# A minibinder against a Chitinimonas glucose-6-phosphate 1-epimerase

The target is a putative glucose-6-phosphate 1-epimerase from Chitinimonas, and the binder is a 72-residue miniprotein.

Target sequence: MSSSPDLIELVSPHGRARVSRQGAQVLDAQLQGRPLLWLSPLALFEAGKAIRGGVPICFPWFGKHPAGLPAHGFARNHDWNLLEQRADRVCFELRDDPRSRALWPFAFRLTLAITLDSRLHFDFRVENRDTQSFDFSYALHSYFAVGDCRECSLDGLAGRLRREVGHVTTPQPGSIALALPIDANFESAPDPLALHDGDRTIEIAAEGMRSAVVWNPGAAAETVADIGRHWPEYVCVERGNIGAATVTLLPGETHRAGMDLGWYEKGR

Starting design: MDIFDFSEPRYDFEDFEFMYKAPFNEKEDVLVFKPEGSDTYHVLILDKRYNVLKKYEEKSLEDVKKLIEKLR

Predicted complex (target, then binder):
């Protein structure tokens, strides 16, 4: 018997999204009858394990941890508390507890509000509830549904420093054509970004998120059980604060970040 | 010149311990990677559209180098 997550469905006249209480994670979404966010057909739904797709929240560290702790922090692997639920909106909270403090010894409060109208909106907040200052990095790790990632390109990053393991750090010369595999990190990135997918453009707008990441493992993903041969169906374009954009909060301070997703047809 | 210097990882993906891509010839690329927790290295020969043309597995990077030299 396969397990299914407890799901919250958001509905508006213009679209729908499914949201998991684990990680406060949008799993998939469509707007105006077309897919926006991708959930792997092979995604695994095991409590405490990352779910492959949608918008995982990577917090309080992005990427690998130098001490070998799980990559991308713990927020995507914990259930969040539901604060508010309407047909077109949900708000979640995550507070520190003994499990989080064993990995990251600070008192904190996260909130995430997800609102669906003609676009999909995220309002992410990180509050330092400790008596100490702390630093964190994070990403909203969005998986965009596309026809074929090999035919996509991304605009908005020309001139920005591209960091990628095994490559010389250098300004991006123009549009990003997806030469796979790609794991391109932009610690300083502008707003908005435009992902071109056939006859449409997915617009990725952000506020307070100074960084971007472009990721797809290409054919190597065929050895990854929860992606398999479905790797051409998505592109990750992530927004957050990483590397030099790492956030420092004094006691009582709050970091506020927003993300706004939609699409439009080319030539209009 | 040895164009396959595996002493420096080229990509750092969550699902992989190692990943390296380089031109194989004018029309093809080679992708070498080790999935997290795997005992073997995978070697893919790709066309310029990233289609997999050939697949191999080897137990060490030394064996990967020997394989690639044989295939060239």
């Amino acid at each position: 018997m396969s397990s299914s997550p407890d799901l919250i469905e958001l509905v508006s006249p213009h679209g729908r999204a499914r949201v998991s209480r684990q990680g406060a994670q949008v799993l998939d979404a469509q707007l105006q009858g077309r897919p926006l966010l991708w959930l792997s057909p092979l995604a695994l739904f095991e409590a405490g394990k990352a779910i492959r797709g949608g918008v995982p929240i990577c917090f309080p560290w992005f990427g690998k941890h130098p001490a070998g702790l799980p990559a991308h922090g713990f927020a995507r692997n914990h259930d969040w508390n539901l604060l508010e639920q309407r047909a077109d909106r949900v708000c979640f909270e995550l507070r520190d507890d003994p499990r989080s403090r064993a990995l990251w010894p600070f008192a904190f409060r996260l909130t995430l509000a997800i609102t669906l109208d003609s676009r999909l909106h995220f309002d992410f907040r990180v509050e330092n509830r400790d008596t100490q200052s702390f630093d964190f990095s994070y990403a909203l790790h969005s998986y965009f549904a596309v026809g074929d990632c090999r035919e996509c390109s991304l605009d908005g990053l020309a001139g920005r420093l591209r960091r990628e393991v095994g490559h010389v750090t250098t300004p991006q010369p123009g549009s990003i054509a997806l030469a796979l595999p790609i794991d391109a990190n932009f610690e300083s990135a502008p707003d908005p970004l435009a992902l071109h997918d056939g006859d449409r453009t997915i617009e990725i707008a952000a506020e307070g998120m100074r960084s971007a990441v472009v990721w797809n493992p290409g054919a190597a993903a065929e050895t990854v059980a929860d992606i398999g041969r479905h790797w051409p169906e998505y592109v990750c374009v992530e927004r957050g604060n990483i590397g030099a954009a790492t956030v420092t909060l004094l006691p009582g301070e709050t970091h506020r970040a927003g993300m706004d997703l939609g699409w439009y047809e080319k030539g209009r | 010149m040895d164009i396959f210097d595996f002493s420096e990882p080229r990509y750092d993906f969550e699902d992989f311990e190692f990943m390296y891509k380089a031109p194989f010839n004018e029309k093809e690329d080679v992708l070498v990677f080790k999935p997290e927790g795997s005992d073997t290295y995978h070697v893919l020969i790709l066309d310029k559209r990233y289609n997999v043309l050939k697949k191999y597995e080897e137990k060490s990077l030394e064996d990967v180098k020997k394989l690639i030299e044989k295939l060239r």

The binder meets the target with two loops and a sheet. In the first loop, Phe13 and Phe16 rest on target residues including Pro181, Trp215 and Pro217, while Asp12, Glu14 and Asp15 pair with the target's Lys64, Arg76 and Arg52. The sheet covers target Pro181 and the helix around Ala220. In the other loop, Arg49 and Tyr50 lie by target Glu151 and Arg150.

All structures and outcomes here are computed, with no lab measurement behind them. Each mutant is compared with the baseline, the best design up to that point.

## The contact loops and the sheet face

Phe16 to Gln with Arg49 to Lys likely makes the binder much looser than the baseline. Phe16 normally packs against target Pro217, Ala220 and Val224, and Arg49 forms a salt bridge with target Glu151. The mutant cannot be placed reliably, so its contacts are unknown. Since Lys keeps the charge, putting a polar amide on a nonpolar patch is the more plausible cause, though the two are not tested separately.

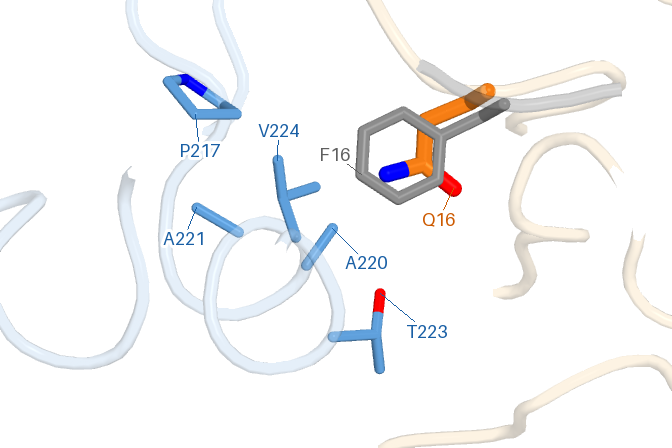
Phe16 to Gln near target Pro217, Ala220 and Val224, with the old side chain gray, the new one orange and target residues blue. Throughout, dashed lines are the polar contacts of just the one model drawn; the text goes by what most predictions agree on, which may be fewer bonds.

Once Arg10 to Ile and Leu46 to Glu are made, the binder is predicted to grip more tightly than the baseline. Arg10's packing and backbone hydrogen bond with target Gly166 give way to glancing contact from Ile, and position 46 only grazes target Ala219 either way. Elsewhere, binder Tyr50 gains a hydrogen bond to the backbone of target Leu180, while Tyr11 leaves target Glu164. The mutated residues' own contacts do not explain the gain. Both mutations enter the baseline.

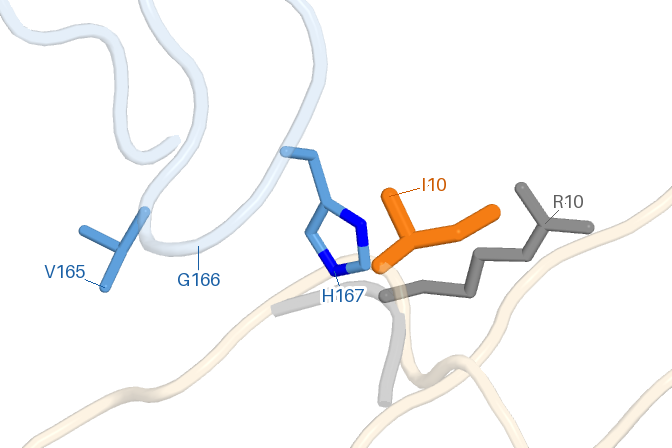
Arg10 to Ile beside target Val165, Gly166 and His167.

With Ile10 to Leu, the mutant is expected to outperform the baseline as a binder. Leu settles against target Val165 and Gly166, perhaps because branching farther from the backbone suits this surface. Binder Glu14 also trades its salt bridge with target Arg76 for hydrogen bonds to target His72 and His141. Leu10 is carried forward.

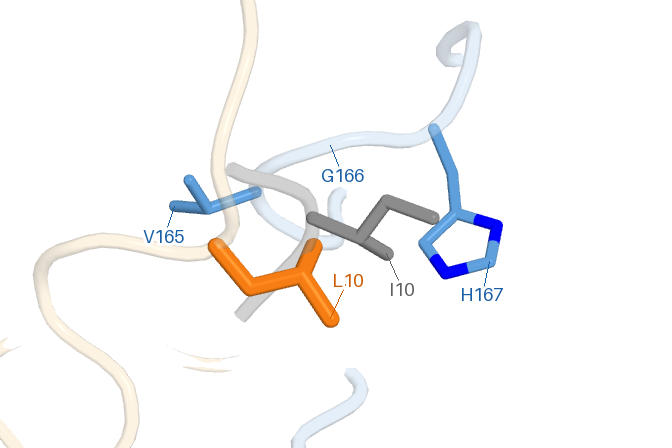
Ile10 to Leu beside target Val165, Gly166 and His167.

Met19 to Ile likely loosens binding relative to the baseline. Met, on the first strand, spans target Pro181 and Ala220, whereas Ile reaches only Pro181. Binder Glu14 also loses its histidine hydrogen bonds. The longer, flexible side chain seems better able to fill this gap, and Met19 stays.

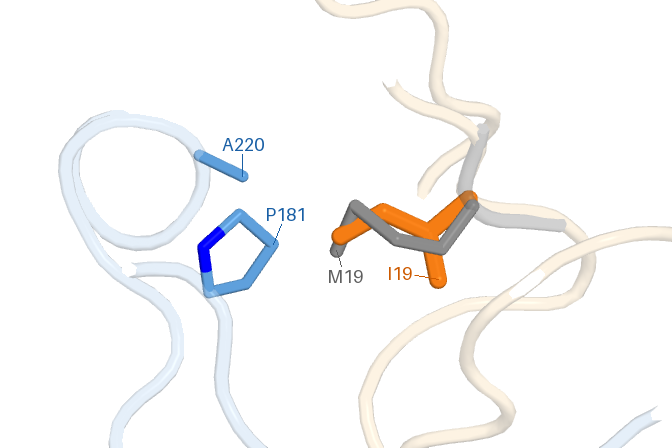
Met19 to Ile with target Pro181 and Ala220.

After Leu10 to Phe and Leu44 to Glu, the modelled grip is weaker than the baseline's. The ring at position 10 moves from target Val165 and Gly166 to His167 and Pro181. Glu44 gives up most of Leu's contact with target Ala219, whose methyl group offers a charge nothing to pair with. Binder Glu14 again swaps its histidine bonds for target Arg76. Either mutation could be responsible, and neither is kept.

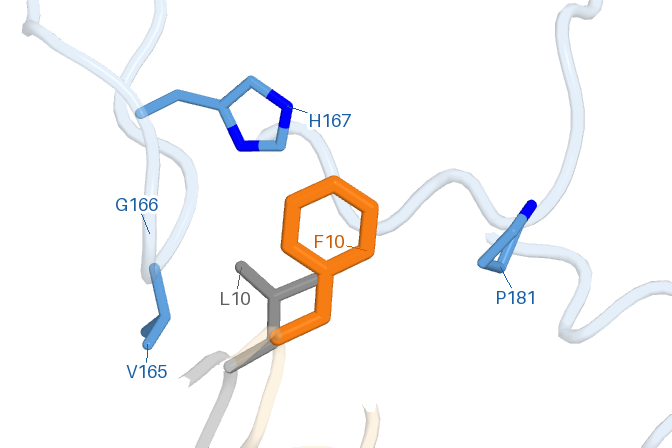
Leu10 to Phe among target Val165, Gly166, His167 and Pro181.

## The aromatic side chains around target Leu180 and Pro181

If Tyr50 to Leu goes ahead, the baseline is predicted to remain the better binder by a wide margin. Tyr packs against target Arg150, Ala179 and Leu180 and hydrogen-bonds to the Leu180 backbone. Leu still touches Arg150 and Leu180 but loses Ala179 and the bond. Nonpolar bulk alone appears insufficient here.

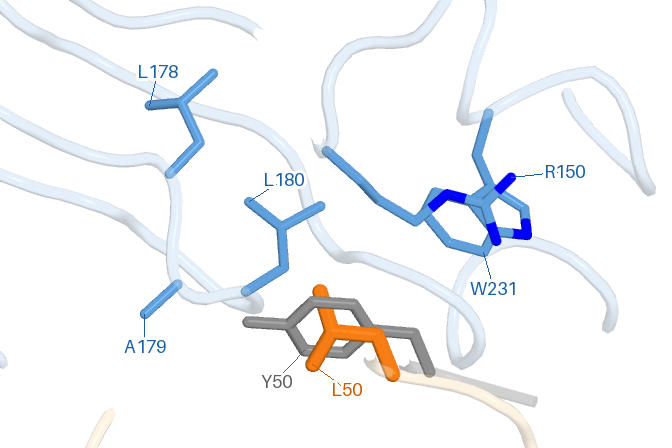
Tyr50 to Leu near target Arg150, Ala179, Leu180 and Trp231.

Leu44 to Ala with Tyr50 to Phe likely gives a looser binder than the baseline. Phe keeps Tyr's packing but has no hydroxyl to bond with target Leu180, and Ala is too short to stay against target Ala219. A new hydrogen bond from binder Asn51 to target Arg150 apparently does not compensate. The drop is smaller than with Leu50, which suggests that the ring is useful in itself. The baseline is unchanged.

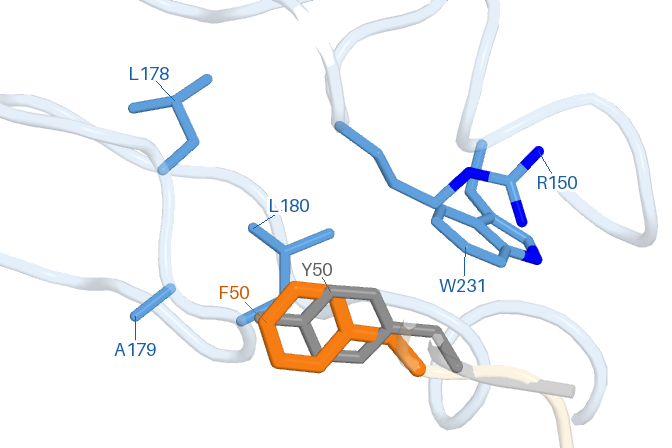
Tyr50 to Phe near target Arg150, Ala179, Leu180 and Trp231.

Once Phe13 to Leu is made, the binder is expected to hold the target more loosely than the baseline does. Phe fits among target Pro181, Ile182, Asp183, Trp215 and Pro217, while Leu retains only Pro181 and Asp183. Neighbouring Glu14 also loses its backbone hydrogen bond to target Asp183. This site probably needs the breadth of a ring, and Phe13 stays.

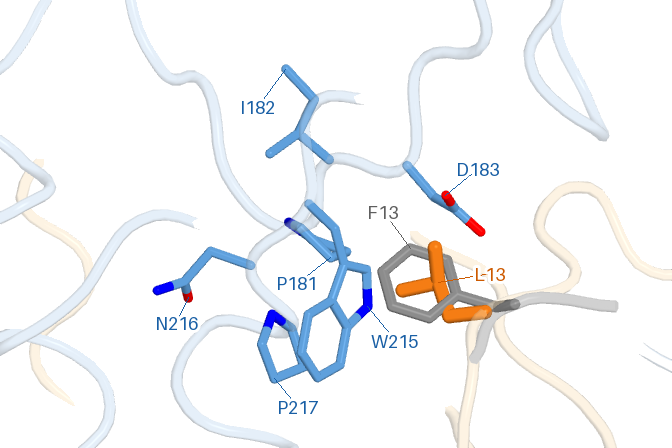
Phe13 to Leu among target Pro181, Ile182, Asp183, Trp215 and Pro217.

With Tyr11 to Phe and Tyr50 to Arg, the baseline keeps its lead in predicted binding. Position 11 goes from brushing target Val165 to making a backbone hydrogen bond with target Lys64. Arg50 preserves the bond to target Leu180 but loses Ala179 and places a positive charge beside target Arg150. A hydrogen-bond donor may be no substitute for the whole tyrosine, although the change at 11 could also contribute.

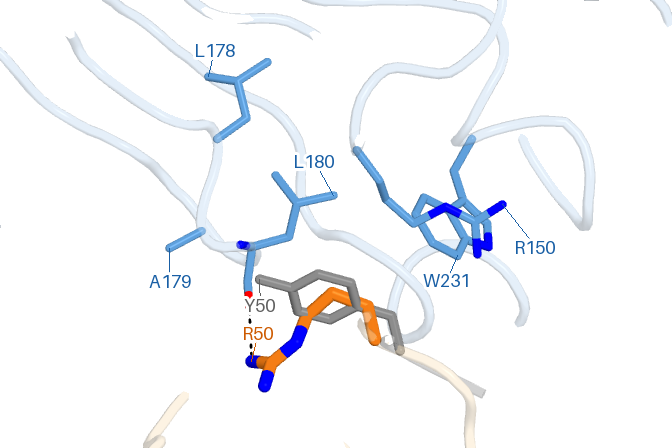
Tyr50 to Arg near target Arg150, Ala179, Leu180 and Trp231.

## The acidic residues in and beside the first loop

Glu17 to Tyr likely weakens binding compared with the baseline, so Glu17 stays. Both side chains only skim target Lys64 from the first strand, and the contacts leave the result unexplained. Losing a negative charge near that lysine is one possibility.

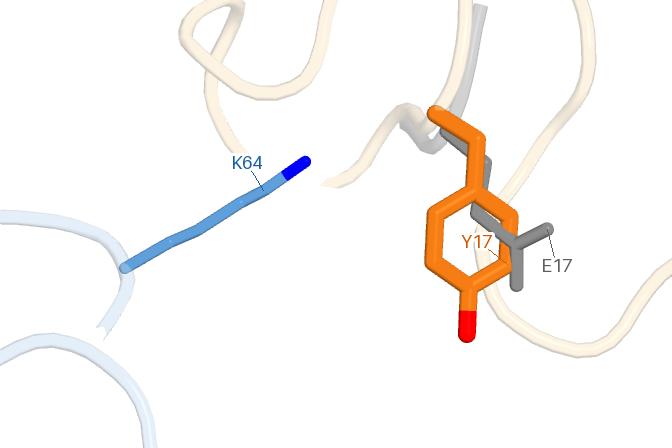
Glu17 to Tyr beside target Lys64.

After Glu14 to Leu, the predicted grip is far weaker than the baseline's. Glu hydrogen-bonds to target His72 and His141, packs against Trp215 and bonds to Asp183 through its backbone. Leu makes none of these bonds and lies instead against target Lys64, Ala71 and His72. The histidines appear to need a polar partner, so Glu14 is retained.

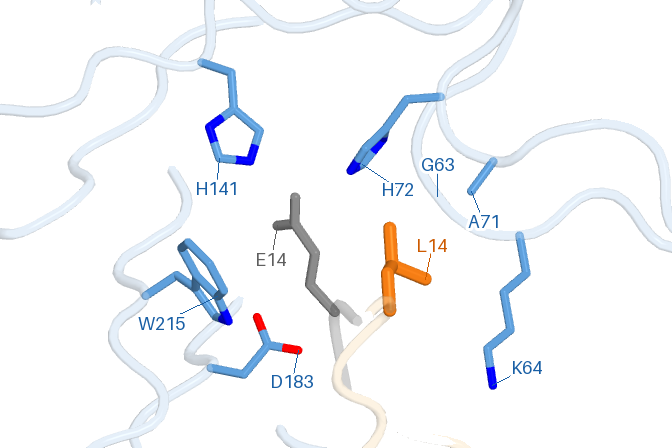
Glu14 to Leu near target Lys64, Ala71, His72, His141 and Trp215.

If Glu14 to Arg goes ahead, the baseline is expected to be much the better binder. Glu sits close to the like charge of target Glu238, whereas Arg forms salt bridges with both Glu238 and Asp183 and still bonds to His141. However, it loses target His72, and binder Phe16 comes off target Pro217. Taken with the Leu mutant, this suggests that a carboxylate fitting both histidines matters more than added salt bridges.

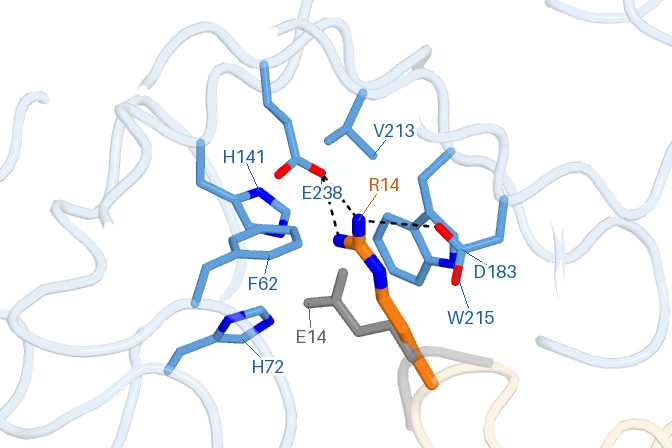
Glu14 to Arg among target His72, His141, Asp183, Trp215 and Glu238.

Glu8 to Lys with Asp15 to Ala likely makes the binder far looser than the baseline, and both are discarded. Glu8 only brushes target Gly166, and Lys finds no lasting partner. Ala15 touches target Val224 but cannot replace Asp's salt bridge with target Arg52, and binder Met19 slips off target Ala220. The lost bridge is the obvious suspect, though the charge reversal at 8 cannot be excluded.

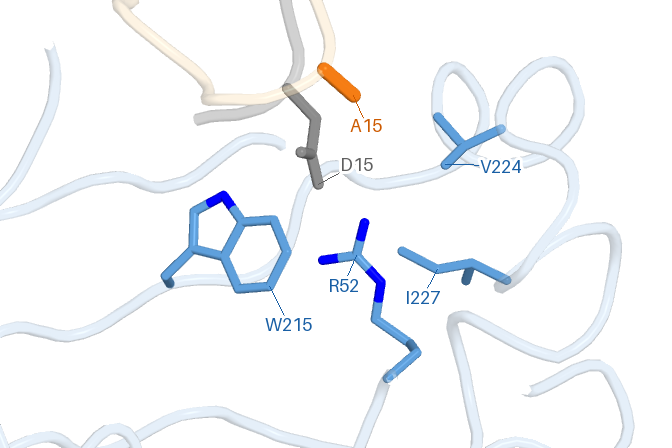
Asp15 to Ala near target Arg52, Trp215 and Val224.

## The third strand and the flanking loops

Once Leu44 to Phe and Glu46 to Leu are made, the binder is predicted to grip more tightly than the baseline. Phe44 packs against target Ala219 as Leu did, and position 46, back to its starting residue, still only grazes it. Elsewhere, binder Lys21 gains packing with target Pro181, Leu31 reaches target Ala220, and Arg49 adds a backbone hydrogen bond to target Arg150. A more nonpolar strand may seat the sheet better, but the credit cannot be divided. Both mutations join the baseline.

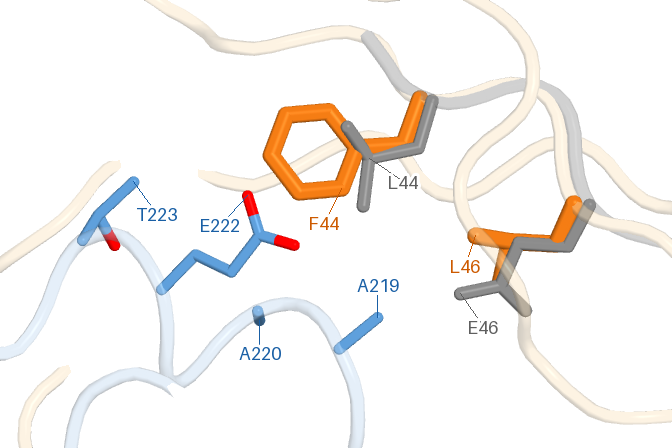
Leu44 to Phe and Glu46 to Leu by target Ala219, Ala220, Glu222 and Thr223.

With Leu10 to Gly and Arg49 to Thr, the baseline remains the better binder in the prediction. Leu10 touches the target only lightly in this baseline, and Gly touches it less. Thr49 keeps the backbone bond to target Arg150 but loses Arg's salt bridges with target Asp148 and Glu151. Binder Glu14 also pulls away from target His141 and Trp215. Lost charge pairing and a more flexible loop could both contribute.

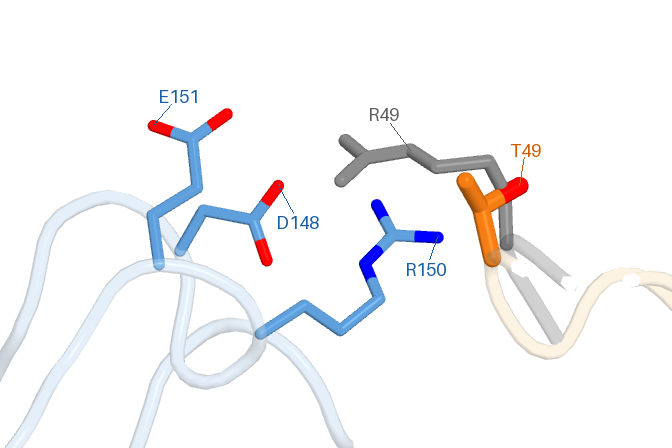
Arg49 to Thr beside target Asp148, Arg150 and Glu151.

Phe13 to Lys with Arg49 to Gly likely leaves the binder looser than the baseline, and neither is adopted. Lys13 pairs with target Asp183 and hydrogen-bonds to Asn185, but abandons Pro181, Ile182, Trp215 and Pro217. Gly49 loses the salt bridges with target Asp148 and Glu151, and binder Glu14 loses its histidine bonds. The new polar contacts seem a poor exchange, though neither mutation can be blamed alone.

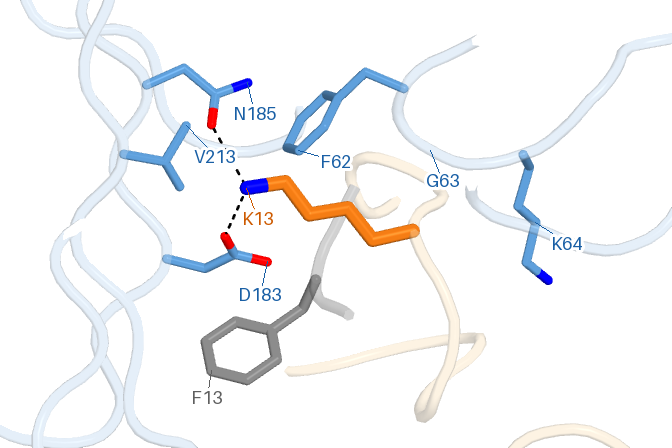
Phe13 to Lys near target Phe62, Asp183 and Asn185, with the old binder laid onto the new pose.

## The interface as a whole

The best design differs from the start by Arg10 to Leu and Leu44 to Phe. It has a confidently modelled interface and is predicted to bind far better than the starting design.

Final sequence: MDIFDFSEPLYDFEDFEFMYKAPFNEKEDVLVFKPEGSDTYHVFILDKRYNVLKKYEEKSLEDVKKLIEKLR

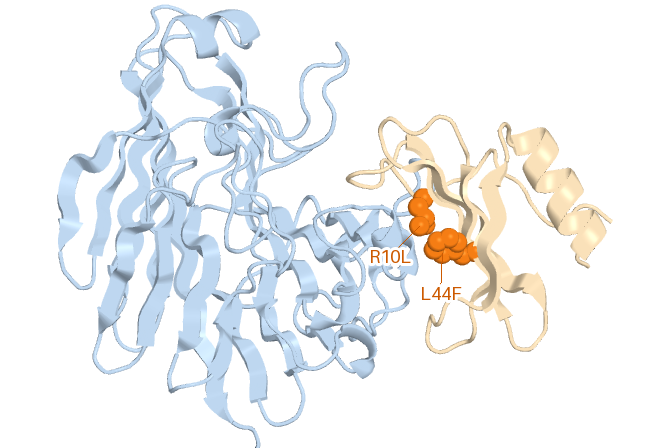
The final complex, with the target pale blue, the binder pale orange and side chains that differ from the start as orange spheres.

The predictions favor a broad ring at binder position 13 against target Trp215 and Pro217, Glu at 14 between target His72 and His141, and Tyr at 50, which both packs and bonds to the target's Leu180 backbone. They also prefer Met to Ile at 19, Leu to Ile at 10, and Glu to Tyr at 17.

On the less certain evidence of paired mutations, they favor Phe16 and Phe44 against the target's nonpolar surface from Pro217 to Val224, Asp15 opposite target Arg52, and Arg49 opposite target Asp148 and Glu151. They argue against shrinking the aromatic side chains, putting polar groups on that nonpolar surface, or trading a well-fitted residue such as Glu14 for extra salt bridges.